# Mutating an antibody Fv against a Streptomyces monooxygenase

The starting design is an antibody Fv that sits across helices and strands of an antibiotic biosynthesis monooxygenase from Streptomyces. All structures and binding effects here are model predictions, and experiments might show something different.

Target sequence: MQPAAIEVVRFTVDPANTDKLLAEHPRFAAAVRENCEGLRSLKLLRVDERTWIDVAEWETRAHALKAAEALPELPACRPLFALIDEGLSMDVGEIAAQD

Starting design: VH: EVKLEESGGGLVQPGGSLKLSCAASGFDIDFFRMSWVRQTPDKRLELVAATKHDGDKTYYPDSVKGRFTISRDRAKNTLYLQMSSLKSEDTAMYYCTRREFLYYRPNDYWGQGTLVTVSA VL: DIVMTQSQKFMSTSVGDRVTVTCKASQNIRNVLAWYQQKPGQSPKGLIYSANIRASGVPDRFIGSGSGTDFTLTISNVQSGDLAEYFCQQGRNNKYTFGAGTKLELK

Folding the sequences together gives this model.
């Protein structure tokens, strides 16, 4: 049985598109749940005027990586991806300790 | 099935022009970052042109800026590289390649390449 | 521009060995580092992204590591099919750049 995993994706969005990002993110989350297995939660964090982090918990690391491979091909994800200016990093870590 | 097929390479004299084409199938080029990467005879890989997934920004290294232009024809799902003022240093295999919206992912599909030779 | 340096152009090995290919970035690229394999007559193929994540279909014997400026690709239990050229690539920005390559050869 594989441990649960956290996916952290850091990216930028032009500040002028902040409202569009906030409107599209729930639609993106719905598309992920409809087309990918194992998503437990998804939160969008604002770091500064242009920098954002998506934090997703997945049932396993394998679910996270399979989804990352599939999502770019989904038309329903296009509006969110079009808002991303730069992808800064992606990490997928297995939960090793939790309180 | 994702497929990229380059064409338009050939022998050209210095100062000449050439237009490369990359026919894409199995995906819509408007949803991916598309690029041209060349491999010189010494095997070095160099990005020569890139565009964002919807074509609204283009990027060129200084070595080709002002001489090369990346473009697309959405109706034909085809990427182009217009090359002008060609130099011997531009001799290379030119690959069309796809990259998803997030820069941290690799170029996941490459064509077979088309050879450009610039010599007198 | 971000310069990617692969200090070894050639590495000799034998089937079954463990080999480590190194790559250094001229500035901090966090973990936005990819590795490519290129066999003679073929186009490059992606192996590793985000420094340590294997692309689909890549065997477990390919292990990526590193962050910041210093990165490695380790190939354990080298197979004859692994005898190829290996390139690192930074993807920190849209003007991405490659290392000069490291060719893995049979002793």

Numbering is sequential along each chain. HC and LC mark the antibody's heavy and light chains, and residues without a prefix belong to the target.

HC F101, HC L102 and HC Y104 in CDR-H3 rest against F81, I84 and M90, respectively. HC R98 forms a salt bridge with E73, while HC K52 and HC K57 pair with D85. CDR-L1 lies along the strand carrying S89 to D91. This is the first working design, and each set of mutations is made on the current working design and compared with it.

## LC N31A/V32A/Y49M

Computed binding goes down, and the mutations are dropped. In CDR-L1, LC N31 had hydrogen-bonded to D91 and the M90 backbone, and LC V32 had met S89; framework LC Y49 only grazed L65. The mutant cannot be placed reliably, so lost hydrogen bonding is just one possible cause.

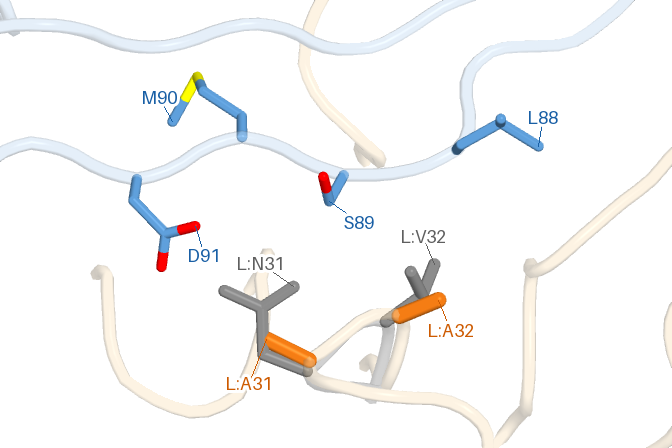
LC N31A/V32A beside target L88 to D91, with old side chains gray, new ones orange and target residues blue. Each close-up shows one of several predicted models, with close polar atoms joined by dashes; the text follows the consensus of the predictions, so the two can differ.

## HC F101P and LC R30E/N31K

This combination is predicted to be beneficial and becomes the working design. LC R30E replaces a like-charge approach to R10 with a salt bridge. LC K31 pairs with D91, touches S89 and makes a backbone hydrogen bond with L88. HC P101 keeps the F81 contact, although HC K57 loses D85. Better charge matching along the strands plausibly helps, but no mutation is tested alone.

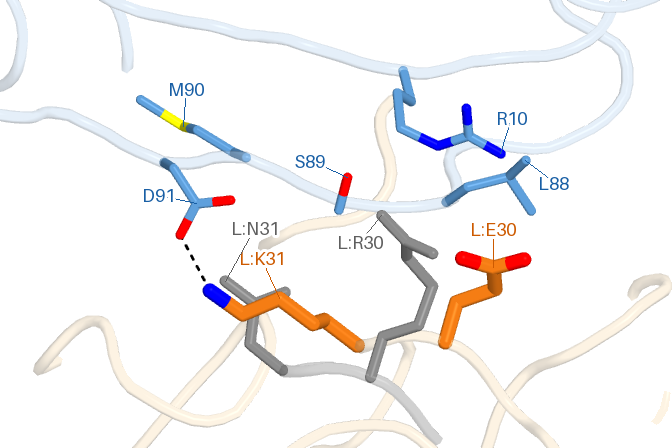
LC R30E/N31K with target R10 and L88 to D91.

## HC Y103R

This CDR-H3 mutation is predicted to be harmful and is not kept. The tyrosine covered V9, G87, L88 and M90, whereas arginine reaches only G87. A broad aromatic ring probably suits this largely nonpolar patch better than a flexible, charged chain.

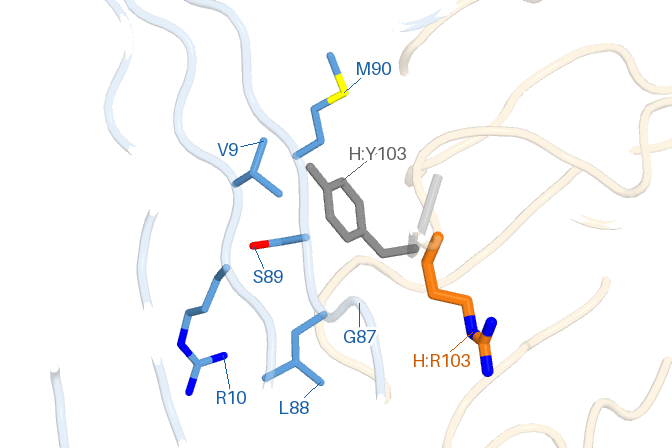
HC Y103R with target V9, G87, L88 and M90.

## HC D30E/F32Y/R98Y and LC S50G

Computed binding falls, so the working design stands. HC R98Y removes the E73 salt bridge, and HC F32Y trades packing against P72 for a marginal contact with R78. LC S50G gives up a light touch on M90, and HC position 30 has no lasting contact either way. The Fv also shifts, which makes the cause harder to assign.

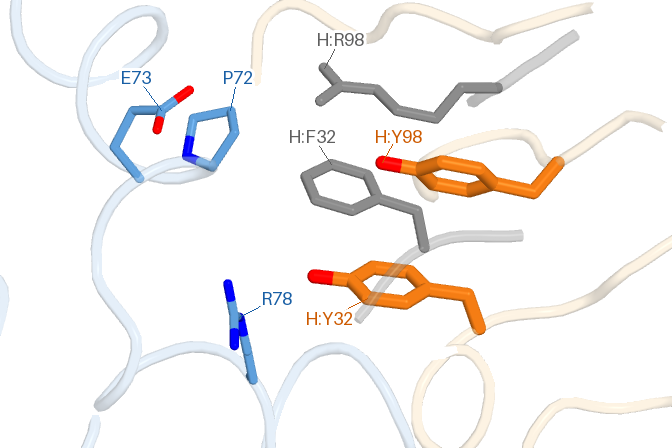
HC F32Y/R98Y near target P72, E73 and R78.

## HC E100M/L102I and LC S56K

Together these are predicted to be deleterious and are discarded. The mutated positions keep their partners: HC M100 meets P72, HC I102 meets F81 and I84, and LC K56 skims E69. Elsewhere, two hydrogen bonds form while LC E30 and LC K31 lose their hold on L88. The contacts offer no clear explanation.

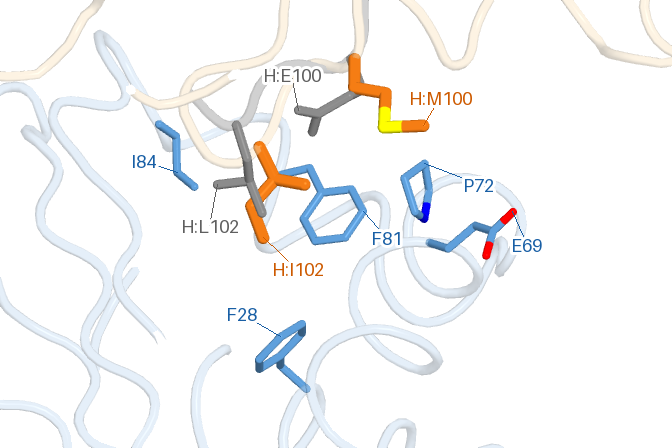
HC E100M/L102I with target P72, F81 and I84.

## HC K57E/E100D/Y104A

Computed binding goes up, and all three mutations are carried forward. HC D100 retains P72, the small HC A104 contacts S89 instead of M90, and HC E57 in CDR-H2 stays clear of the target. HC Y103 gains P72, and HC R105 hydrogen-bonds to the A68 backbone. Smaller side chains may let CDR-H3 settle against this helix.

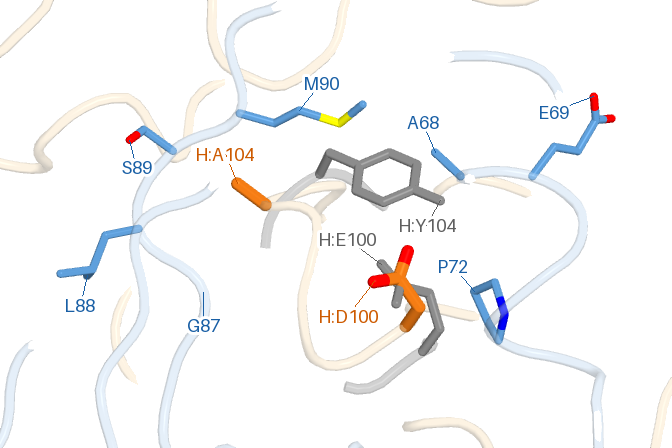
HC E100D/Y104A with target A68, P72, S89 and M90.

## HC F31D/L102R and LC L33F

The set is predicted to be neutral and is not adopted. HC D31 in CDR-H1 adds a salt bridge to the existing R78 contact. HC R102 keeps V9, F81 and I84, exchanges F11 for F28, and pairs with D54. LC position 33 makes no persistent contact before or after. The cost of burying charge, or of the bulkier LC F33, might offset the new pairs.

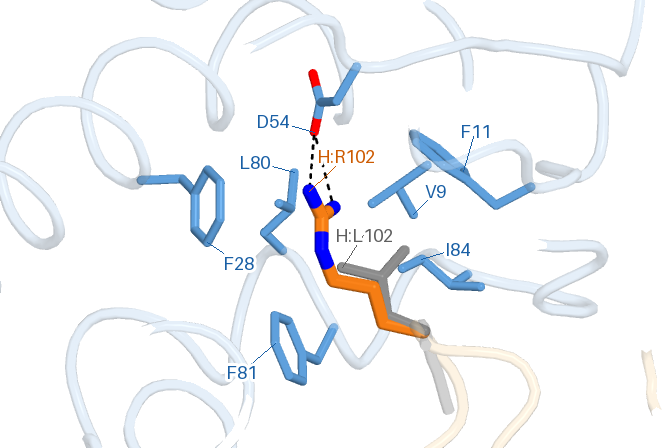
HC L102R among target V9, F11, F28, D54, F81 and I84.

## HC F27Y/R98F/Y103H and LC V32T

Computed binding drops sharply, and the mutations are rejected. HC R98F forfeits the E73 salt bridge. HC H103 holds A68 and M90 but loses the tyrosine's contacts with V9, P72 and F81. HC F27Y removes only a faint E73 contact, and LC T32 still meets L88. The losses at HC positions 98 and 103 are likely contributors, consistent with earlier replacements there.

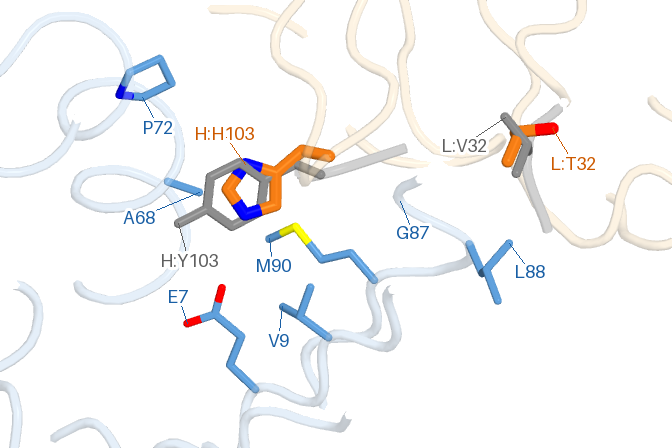
HC Y103H and LC V32T with target V9, A68, P72, L88 and M90.

## HC F31D/L102R and LC N52T/Y96A

These mutations are predicted to be helpful and enter the working design. HC D31 and HC R102 again bridge to R78 and D54. LC T52 brushes M90 and D91 as the asparagine did, and LC position 96 remains out of contact. Since the same HC pair was neutral alongside LC L33F, the LC background appears to matter, though the contacts do not show why.

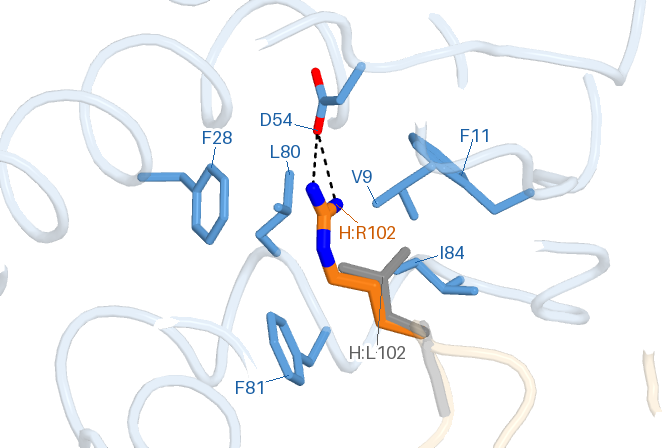
HC L102R with target V9, F28, D54, F81 and I84.

## LC I53E

This CDR-L2 mutation is predicted to be strongly deleterious and is left out. The isoleucine lay loosely against R61, L65, M90 and V92. Glutamate gains a salt bridge with R61 but comes close to D91, and HC P101 loses its backbone hydrogen bond with G87. Repulsion and a charge among nonpolar neighbors probably outweigh the new pair.

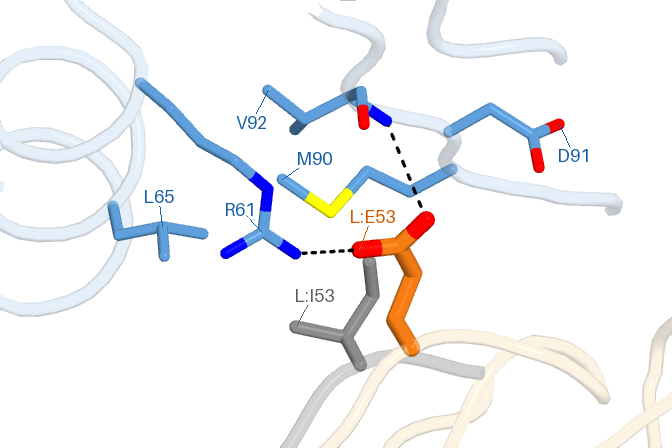
LC I53E with target R61, L65, M90, D91 and V92.

## HC R105K and LC S50M/G91S/N93S

Computed binding goes down steeply, leaving the working design unchanged. HC K105 keeps the charge but loses arginine's bonds to E69 and the A68 backbone. LC M50 meets L88 and S89 but gives up the serine's hydrogen bond to the M90 backbone. In CDR-L3, LC S93 loses the hydrogen bond to E86, and LC S91 makes no stable contact. These polar losses may add up.

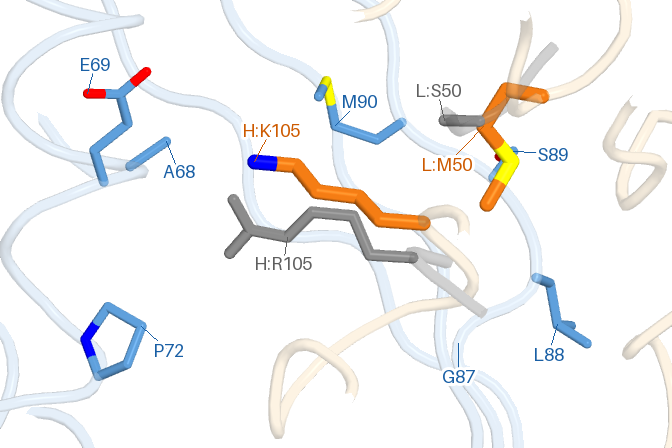
HC R105K and LC S50M with target A68, E69, L88, S89 and M90.

## HC P106I

The mutation is predicted to be beneficial and is retained. Neither residue holds a contact with the target, and interactions elsewhere with E73, I84 and D85 are lost, so the contacts do not explain the gain. Replacing proline may relax CDR-H3.

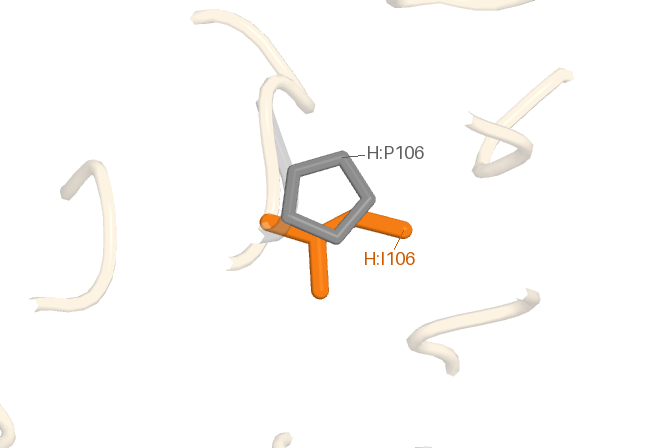
HC P106I, with no target residue close enough to be drawn.

## HC G26F and LC S56D/N94D

This trio is predicted to be harmful and is set aside. LC S56 and LC N94 had hydrogen-bonded to E69 and the D85 backbone; the aspartates instead bring negative charge near E69 and E86. HC G26F loses a slight E73 contact, and the bridge from LC E30 to R10 breaks. Repulsion from the acidic surface is a plausible cause.

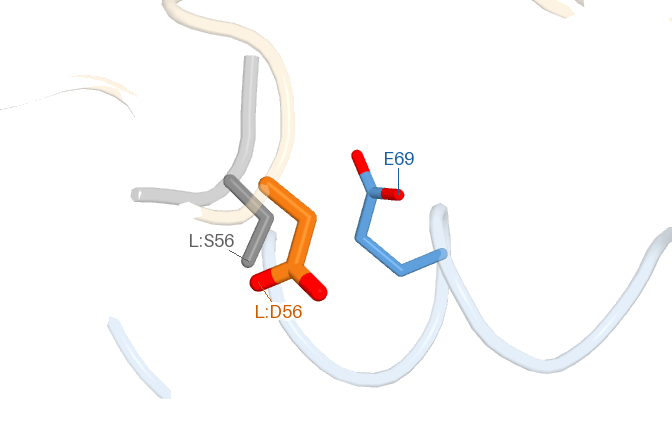
LC S56D beside target E69.

## HC F32H

Computed binding is essentially unchanged, so HC F32 stays. Phenylalanine grazes P72 and R78, and histidine grazes P72 and E73. Some neighboring contacts return while LC N94 loses its hydrogen bond. This peripheral position seems to tolerate either ring.

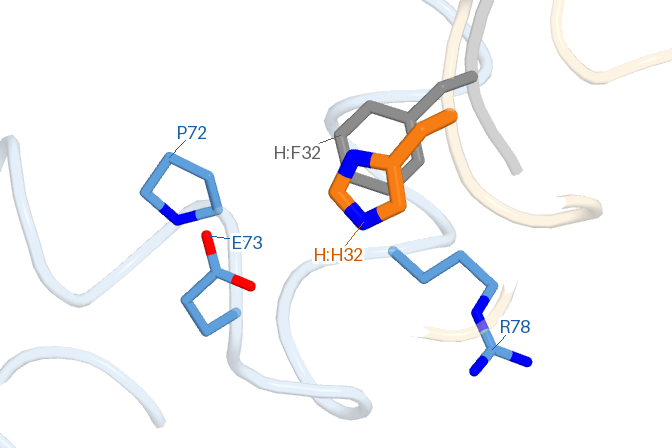
HC F32H near target P72, E73 and R78.

## HC D100M/A104L and LC V32L/S56T

These mutations are predicted to be very harmful and are not taken forward. HC D100 had skimmed P72, HC A104 lay near G87 to S89, LC V32 met L88, and LC S56 hydrogen-bonded to E69. All four replacements are larger and could crowd the interface, but no reliable binding pose emerges to support this.

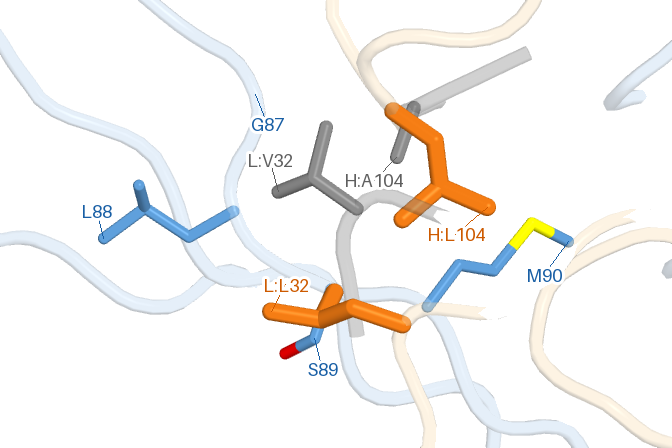
HC A104L and LC V32L with target G87 to M90.

## The final design

The best design carries HC F31D/K57E/E100D/F101P/L102R/Y104A/P106I and LC R30E/N31K/N52T/Y96A. Its computed binding is far better than that of the start, and its interface is predicted with confidence.

Final design: VH: EVKLEESGGGLVQPGGSLKLSCAASGFDIDDFRMSWVRQTPDKRLELVAATKHDGDETYYPDSVKGRFTISRDRAKNTLYLQMSSLKSEDTAMYYCTRRDPRYARINDYWGQGTLVTVSA VL: DIVMTQSQKFMSTSVGDRVTVTCKASQNIEKVLAWYQQKPGQSPKGLIYSATIRASGVPDRFIGSGSGTDFTLTISNVQSGDLAEYFCQQGRNNKATFGAGTKLELK

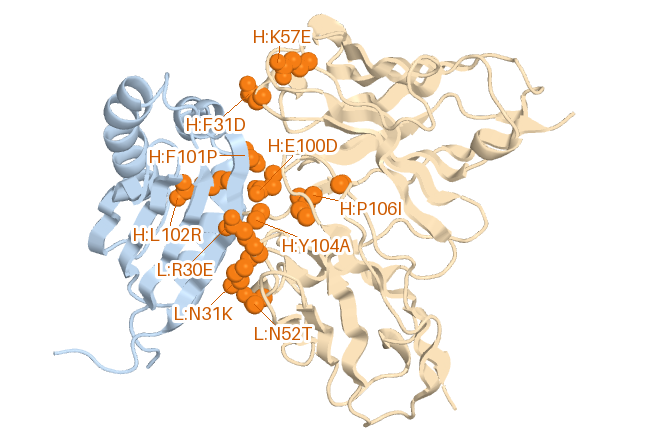
The final complex, with the target pale blue, the binder pale orange and side chains that differ from the start as orange spheres.

## What the target wants from a binder

The predictions favor a CDR-H3 that covers the nonpolar surface between the target's helices and strands. Tyrosine at HC 103 spans V9, A68, P72 and M90, while arginine at HC 102 lies along F28, F81 and I84 and pairs with D54. Small residues at HC 100 and HC 104 accompany better designs, as does isoleucine in place of proline at HC 106.

Around this core, the favored designs match charges: HC D31 with R78, HC R98 with E73, LC E30 with R10, LC K31 with D91 and LC R92 with E86. They also keep hydrogen bonds from HC R105 and LC S50 to the A68 and M90 backbones. Most of these features were changed only in groups, if at all, so their individual worth is uncertain.

The predictions argue most directly against arginine at HC 103 and glutamate at LC 53. They also suggest avoiding aromatic replacements of HC R98 and acidic residues at LC 56 and LC 94, beside E69 and E86. A new salt bridge alone does not ensure better computed binding.